The target is FMN-dependent NADH:quinone oxidoreductase.

Target sequence: MNYQYAEESSLKILHIDCSPREDAYSRKLSAAMVARLLALVSDAEIVRRDLGMKPVPHPDADYATSLSAPDKLTGEDTHTATSMSEQLIREVEAADILVIGTPMNNFTVPSVLKAWIDQILRMGRSIGASPTGEKIGLLQDKPVFIGIASGGVFTGDEAKQPDFLIPYLTAALGCVGIETLQFFPLQATAFLDSEQLAENQQALLATMDTTKICTDQPVG

Starting minibinder sequence: SDDDELIRKVAMDAVDMVMNGKLTEEGLIEKIKELLKKYTGKDKVDEDLVERTLKLAEKAKKNYFKV

Predicted complex (target, then binder):
């Protein structure tokens, strides 16, 4: 099913980066993915969330209390304890598309991305419960493009390390109802020269499936 | 031929083991020798291949986290 949000507002892309390095391969990859989307929808609005340069806080005690024992907080204290989580969830809700650039470090996502995940997976806000006690995602599904940069190889028959990044993000985003995910692993970056990396990056970008984003044919 | 391809393959295997906690830094040279014997099928290692592989491995360790 194709979702189009082109009534009177521009398409919104939430662009998330995670690396602490300004010249990181994951940042170059995610920027190129955004550029490719802008070539299709030139008036799209880019909303930046740079977790590498401006990390979000980890959940604290007041946040934990707001989730498990909200009656121990006043209404104003509950709002304050969840204000960062609320802001981040609203960024995801307002976006039509997510683009995430992330390194693969220590088999999975970096800590700054995990903190963002902890803030957006919130029972009663982004995750609900059915009358029979099943958890259900409360956010509208939308396309998510995830660029991954890895010094080594973690996919396929030549993988030299386990992959706990792709399954983790699939499960975590699925909890909130976001299931339309595409992953773009730029691998072996420690062993390739700049020409090889550019070729591999271009090959990954060419695989982006944008049919759910752009249903219109160009005029002329 | 490729000695360059062999060197890259051995360096990738050894460096990935170091970076993934399966091999200490001190064990890197001996692992390179072991892998070169394995991939060439030879009982003795060419010391030039060991040196070239180690140079690539050290460069790759420095670049591993530019992600």
């Amino acid at each position: 099913m194709n979702y189009q949000y082109a009534e009177e507002s521009s398409l919104k892309i939430l662009h998330i980066d995670c690396s602490p390095r300004e010249d990181a391969y994951s940042r170059k990859l995610s920027a190129a993915m955004v550029a490719r989307l802008l070539a299709l929808v030139s008036d799209a609005e880019i909303v930046r969330r740079d977790l590498g340069m401006k990390p979000v806080p980890h959940p604290d005690a007041d946040y934990a209390t707001s989730l498990s024992a909200p009656d121990k907080l006043t209404g104003e204290d509950t709002h304050t304890a969840t204000s960062m989580s609320e802001q981040l969830i609203r960024e995801v809700e307002a976006a039509d598309i997510l683009v995430i650039g992330t390194p693969m470090n220590n088999f999975t996502v970096p800590s700054v991305l995990k903190a963002w995940i902890d803030q957006i997976l919130r029972m009663g806000r982004s995750i609900g419960a059915s009358p029979t006690g099943e958890k259900i995602g409360l956010l509208q599904d939308k396309p998510v493009f995830i660029g991954i940069a890895s010094g080594g190889v973690f996919t396929g028959d030549e993988a030299k390390q386990p992959d706990f990044l792709i399954p983790y993000l699939t499960a975590a985003l699925g909890c909130v109802g976001i299931e339309t995910l595409q992953f773009f692993p730029l691998q072996a970056t420690a062993f390739l020269d700049s020409e090889q990396l550019a070729e591999n990056q271009q090959a990954l970008l060419a695989t982006m499936d944008t049919t759910k984003i752009c249903t219109d044919q160009p005029v002329g | 031929s490729d000695d360059d391809e062999l060197i890259r393959k051995v360096a990738m295997d050894a460096v990935d083991m170091v970076m993934n906690g399966k091999l200490t830094e001190e064990g890197l040279i001996e692992k390179i020798k072991e892998l070169l014997k394995k991939y060439t099928g030879k009982d003795k290692v060419d010391e030039d291949l060991v040196e070239r592989t180690l140079k690539l491995a050290e460069k790759a360790k420095k670049n591993y986290f530019k992600v």

Nothing here comes from a binding experiment: every structure and outcome is a computed prediction.

## Mutant 1

Binder M12 rests on target F191 and D16 on target K160, while the binder's terminal V67 nestles against target P103, A149 and S150. How would you characterise the impact of M12Q, D16Q and V67M on the bound state?

Prediction: The modelled bound state is destabilised, and the starting design remains the incumbent. No reliable pose emerges. A polar group beside F191 or a longer terminal side chain may fit poorly, but the effects cannot be separated.

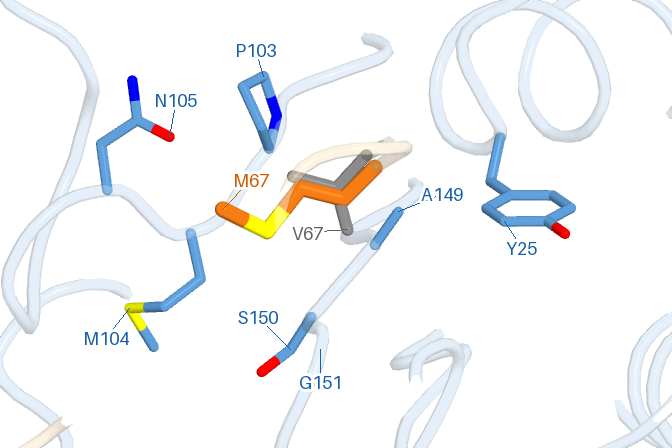
V67M near target P103, A149 and S150, with the old side chain gray, the new one orange and target residues blue. Here and below, any dashes link polar atoms that lie close in one sampled model; the text goes by what most predictions agree on, which may be fewer bonds.

## Mutant 2

Binder D16 lies against target K160. Binder Y64 touches target G151, G152 and A190 and hydrogen-bonds to the G152 backbone. Judge the D16S, Y64W mutant: does binding drop?

Prediction: No, predicted binding climbs, and this becomes the incumbent. S16 still meets K160, while W64 covers both glycines and reaches target F191. Binder N63 gains contact with A190. The broader ring may outweigh the lost hydrogen bonds to target G152 and R21, though D16S could also contribute.

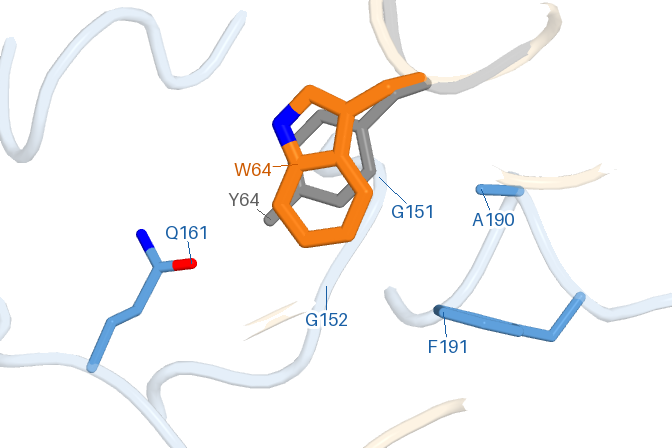
Y64W beside target G151, G152, A190 and F191.

## Mutant 3

Binder R8 grazes target F191, L192 and Q196. Binder N20 touches target F107 and hydrogen-bonds to the target's K160 backbone. Do R8E and N20Q reduce how well the binder holds on?

Prediction: No, the computed hold is about the same, and the incumbent stays. E8 only brushes Q196. Q20 keeps the old contacts and adds target Q161, and binder L56 settles on F191. Extra contacts alone evidently need not bring a gain.

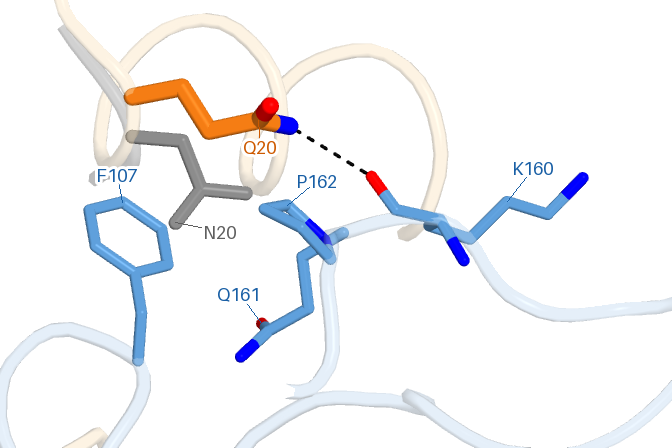
N20Q among target F107, K160, Q161 and P162.

## Mutant 4

Binder R8 and A11, both in the first helix, sit at the fringe of target F191. Would you keep the R8T, A11Y mutant or drop it?

Prediction: Drop it; predicted binding suffers badly. The binder has no dependable placement. Tyrosine may be too bulky for the space alanine occupies, although R8T could share the blame.

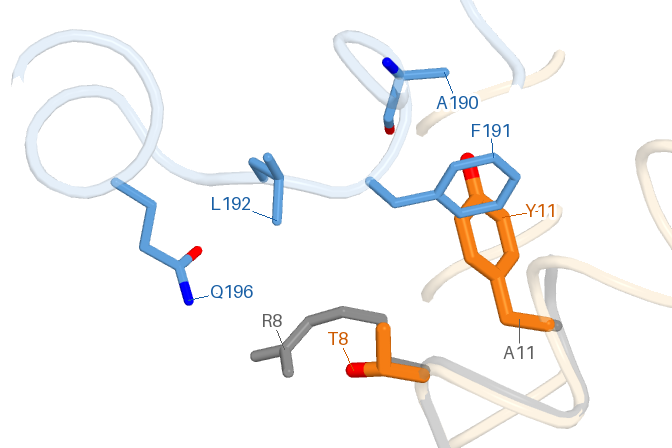
A11Y and R8T laid onto the incumbent's pose, near target A190, F191, L192 and Q196.

## Mutant 5

Binder R8 still skims target F191, L192 and Q196, and binder N20 meets target F107 and K160. How would R8L with N20Q change engagement with the target?

Prediction: It strengthens modelled engagement, giving a new incumbent. L8 lies against F191, while Q20 and binder L56 repeat their contacts from mutant 3. The two mutants differ only at position 8, so leucine outperforms glutamate there, probably because its hydrocarbon side chain helps bury the aromatic ring.

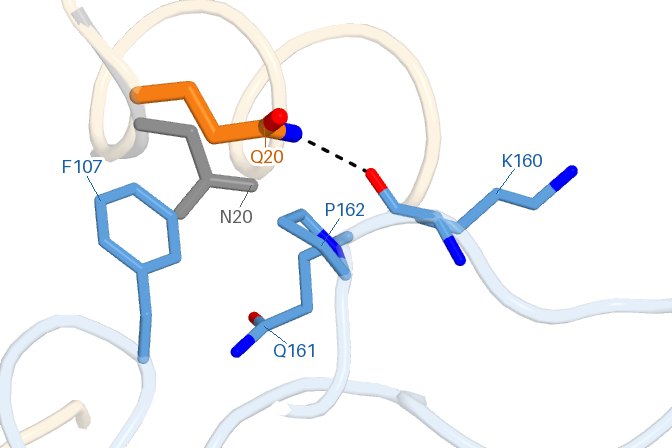
N20Q with target F107, K160, Q161 and P162.

## Mutant 6

Binder A11 now rests on target F191, and binder S16 grazes target K160. Binder V67 fits against target P103, A149 and S150, its backbone hydrogen-bonded to target S26. What do A11D, S16Q and V67N do to the bound state?

Prediction: The computed bound state is greatly destabilised, so the incumbent stands. There is no trustworthy pose to inspect. One plausible cost is pressing the charge of D11 against a nonpolar ring, but no mutation is isolated.

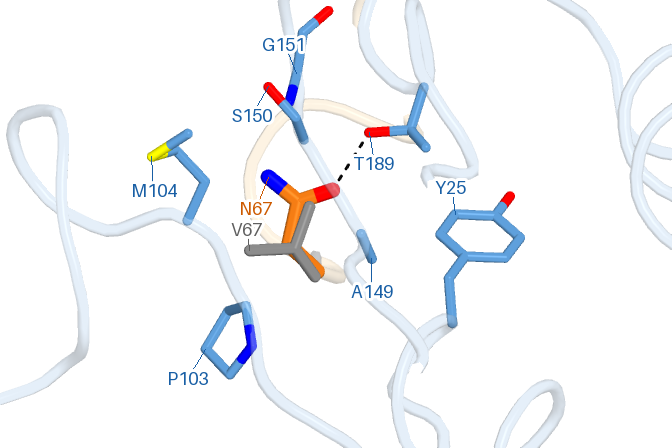
V67N near target Y25, P103, A149, S150 and T189.

## Mutant 7

In the binder's third helix, A60 contacts target A190 and F191, and N63 contacts A190. Binder K66 leans on target Y25, with a hydrogen bond between their backbones. Judge A60T, N63D and K66Y together: does binding drop?

Prediction: Yes, predicted binding drops sharply, and the mutant is discarded. No clear binding mode appears. Branched threonine might crowd a close approach to the target, and the two charge changes might also matter.

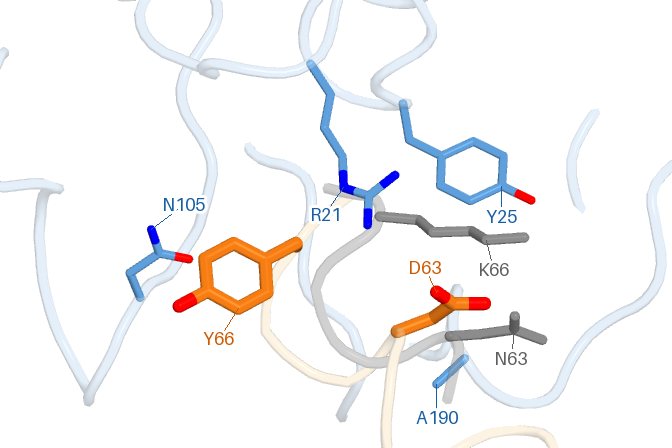
K66Y and N63D laid onto the incumbent's pose, near target R21, Y25, N105 and A190.

## Mutant 8

In the binder's tail, F65 brushes target R21, K66 pairs with target Y25, and V67 sits against target P103, A149 and S150. Do F65H, K66R and V67N loosen the binder's hold?

Prediction: No, the expected hold is essentially unaffected, and the incumbent remains. H65 and R66 preserve the old contacts. N67 occupies valine's site and adds hydrogen bonds to target Y25 and T189. Asparagine may be tolerated because it is near valine's size and finds a polar partner, which casts suspicion on A11D or S16Q in mutant 6.

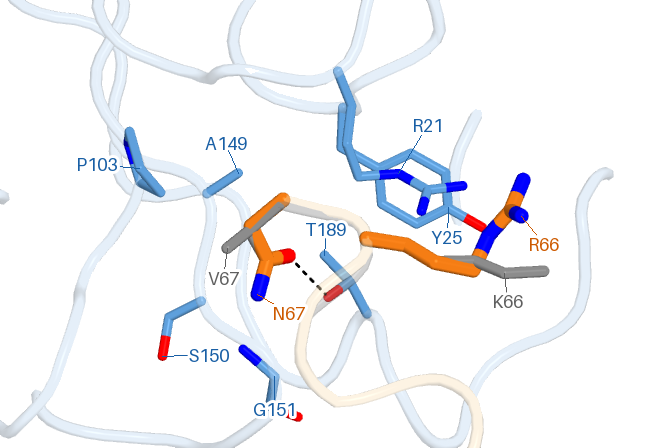
V67N and K66R beside target R21, Y25, P103 and T189.

## Mutant 9

Binder L8 covers target F191, and binder V67 touches target P103, A149 and S150. Would you keep or drop a mutant carrying L8E and V67A?

Prediction: Drop it; computed binding suffers greatly. E8 leaves F191 and merely grazes target Q196. A67 retains backbone hydrogen bonds but no longer reaches P103. Losing nonpolar contact at both sites is the likely cost.

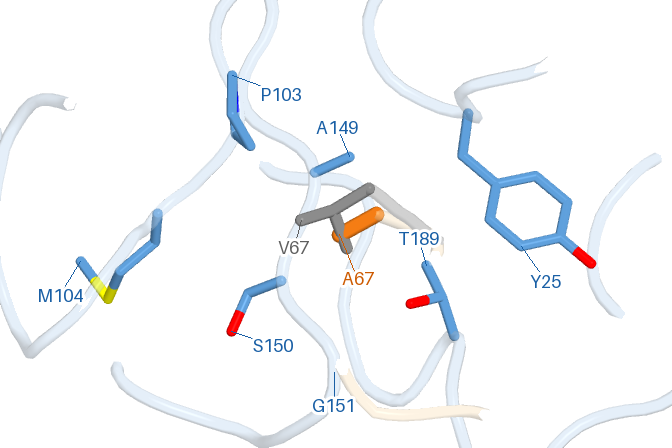
V67A near target Y25, P103, A149 and S150.

## Mutant 10

Binder A60 sits against target A190 and F191, and binder K66 lies along target Y25. How would A60F and K66E change engagement?

Prediction: They severely weaken predicted engagement and are not kept. E66 preserves the Y25 contacts. F60 touches F191, but binder L8, A11 and L56 all lose their packing there. The large ring probably displaces these neighbours, though the charge reversal at position 66 may also hurt.

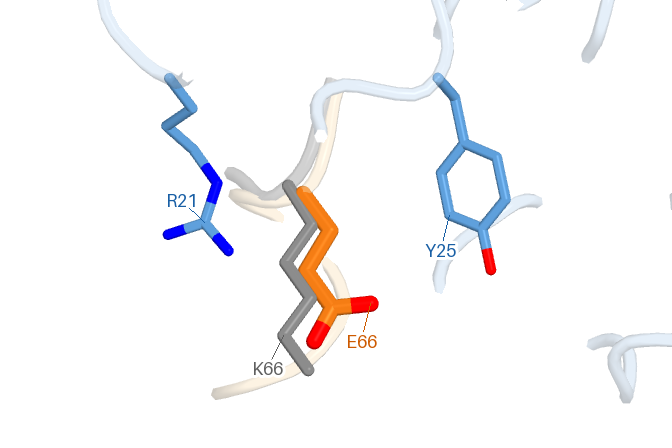
K66E beside target R21 and Y25.

## Mutant 11

On the binder's third helix, L56 presses on target F191 and K59 just reaches target A190. How would you characterise the impact of L56I and K59M on the bound state?

Prediction: The modelled bound state is strongly destabilised, leaving the incumbent in place. I56 and M59 make only glancing contacts, and binder A11 loses its packing against F191. Isoleucine branches closer to the backbone than leucine, so shape may matter here as much as hydrophobicity.

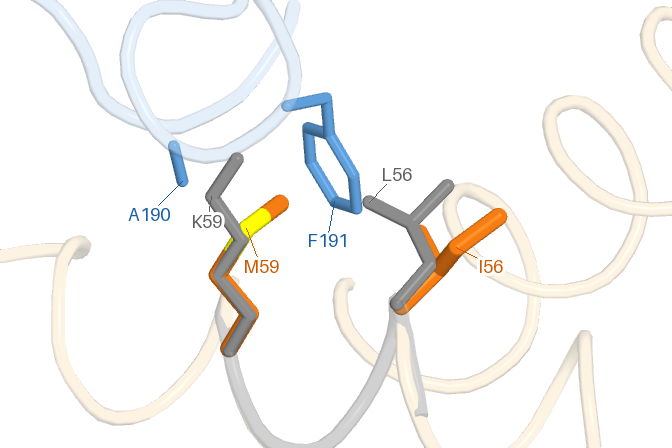
K59M and L56I near target A190 and F191.

## Mutant 12

Binder E5 has no consistent target contact, M12 rests on target F191, and F65 skims target R21. Judge the E5R, M12V, F65N mutant: does binding drop?

Prediction: No, computed binding climbs, and all three mutations enter the incumbent. V12 keeps F191 and adds target V153 and K160, while R5 and N65 gain no contacts. Compact valine seems to fit this patch better than methionine, but it is not tested alone.

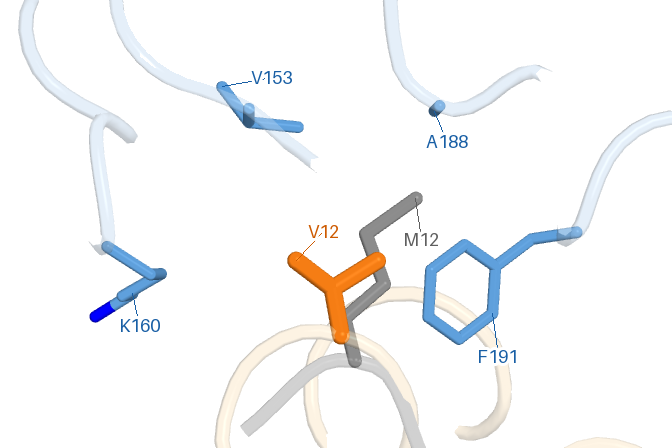
M12V among target V153, K160, A188 and F191.

## Mutant 13

Binder L56 contacts target F191, K59 grazes target A190, F191 and L192, and V67 meets target P103, A149 and S150. Do L56F, K59R and V67I reduce the binder's hold?

Prediction: Yes, the predicted hold is much reduced, and the incumbent stays. F56 and I67 keep the old partners, while R59 loses touch. Binder V12 loses its packing on target V153, as does binder D13 on target K160. Added bulk may shift the first helix, but the contacts do not reveal which mutation is responsible.

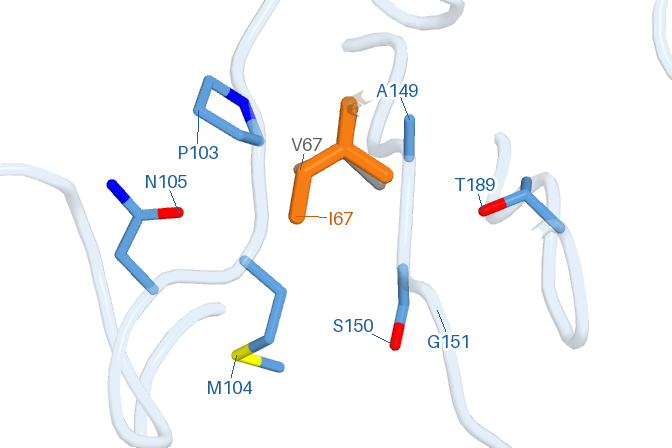
V67I near target P103, A149, S150 and T189.

## Mutant 14

Binder M19 lightly touches target F107, and binder A60 rests on target A190 and F191. Would you keep the M19Q, A60G mutant or drop it?

Prediction: Either way; expected binding hardly shifts, so the incumbent is retained. Q19 has no lasting contact, and G60 only brushes alanine's partners. Position 60 seems to tolerate losing bulk better than gaining it.

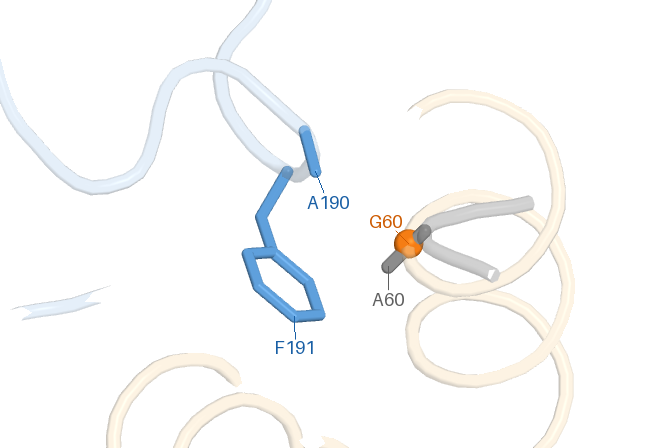
A60G beside target A190 and F191.

## Mutant 15

Binder M19 grazes target F107, while binder D48 and K61 have no regular target partners. How would M19Q, D48K and K61M change engagement?

Prediction: They leave modelled engagement about the same and are not adopted. Q19 skims F107, and K48 and M61 stay off the target. Binder N65 gains a backbone hydrogen bond to target R21, but the mutations are probably too peripheral to matter.

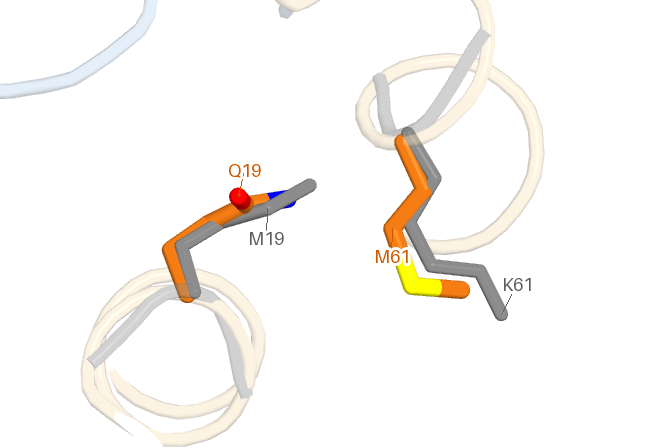
M19Q and K61M, with no target residue close enough to draw.

## Mutant 16

Binder K9 brushes target E158, while binder V18 and K61 make no stable target contact. What do K9L, V18I and K61M do to the bound state?

Prediction: The computed bound state is essentially unaltered, and the incumbent stands. L9 lies against E158, binder R5 forms a salt bridge to it, and binder N65 again bonds to target R21. These additions may be too exposed to water to contribute much.

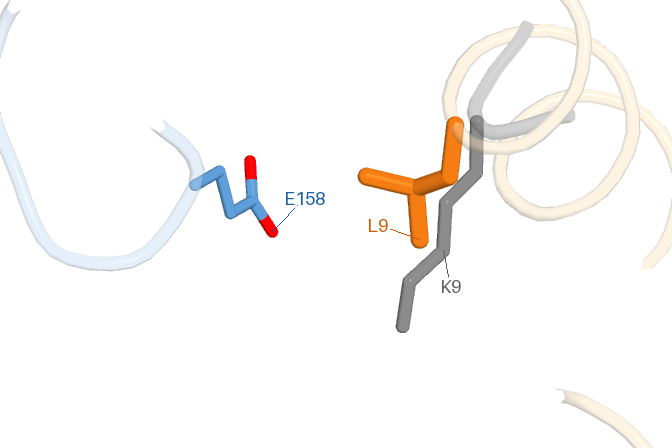
K9L beside target E158.

## Mutant 17

Binder A60 abuts target A190 and F191, and binder V67 tucks against target P103, A149 and S150. Judge the A60L, V67Y mutant: does binding drop?

Prediction: Yes, predicted binding drops steeply, and neither mutation is kept. No convincing pose is found. Both enlarge side chains at apparently snug sites, so crowding is a reasonable inference.

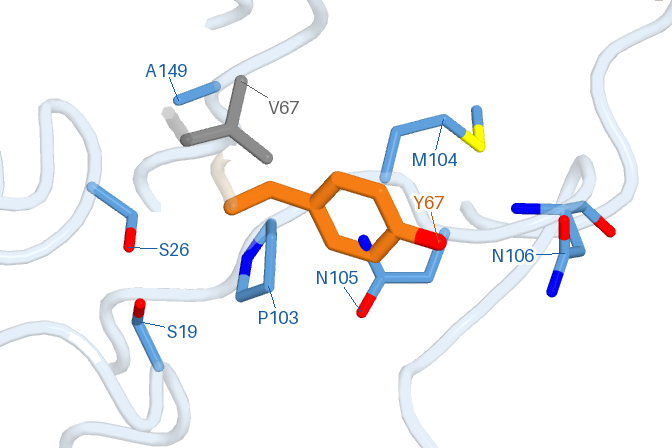
V67Y laid onto the incumbent's pose, near target S26, P103, M104 and A149.

## What the target wants

The best design is mutant 12, which carries E5R, R8L, M12V, D16S, N20Q, Y64W and F65N. Its interface is modelled with confidence, and it is predicted to bind far better than the starting design.

Final sequence: SDDDRLILKVAVDAVSMVMQGKLTEEGLIEKIKELLKKYTGKDKVDEDLVERTLKLAEKAKKNWNKV

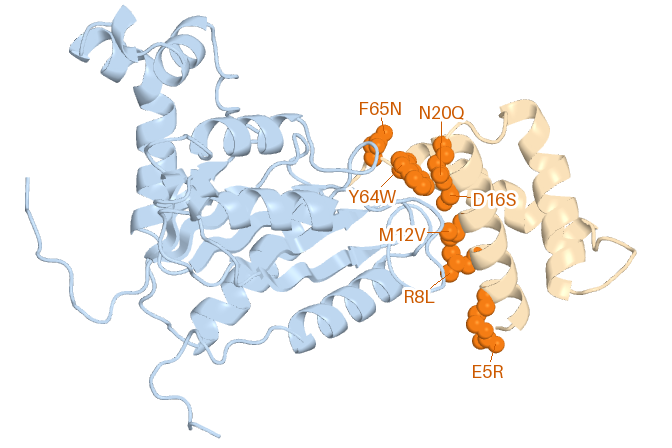
The final complex, with the target pale blue, the binder pale orange and side chains that differ from the start as orange spheres.

The predictions favour a closely fitted nonpolar cluster around target F191, built from binder L8, A11, V12, V15, L56, A60 and W64. They favour leucine at 8 and 56, compact valine at 12, small residues at 11 and 60, and a broad aromatic ring at 64 over target G151 and G152. Nearby, binder D13 forms a salt bridge with target K160, binder S16 touches that lysine, and an amide at binder position 20 hydrogen-bonds to its backbone.

At the binder's tail, the predictions favour backbone hydrogen bonds from positions 66 and 67 to target Y25 and S26, with valine at 67 against target P103, A149 and S150. Asparagine appears tolerable there.

They disfavour bulk or charge at binder position 11, glutamate in place of L8, isoleucine or phenylalanine at 56, residues larger than alanine at 60, and shrinking or substantially reshaping V67. Because the mutations come in groups, most of these preferences remain inferences.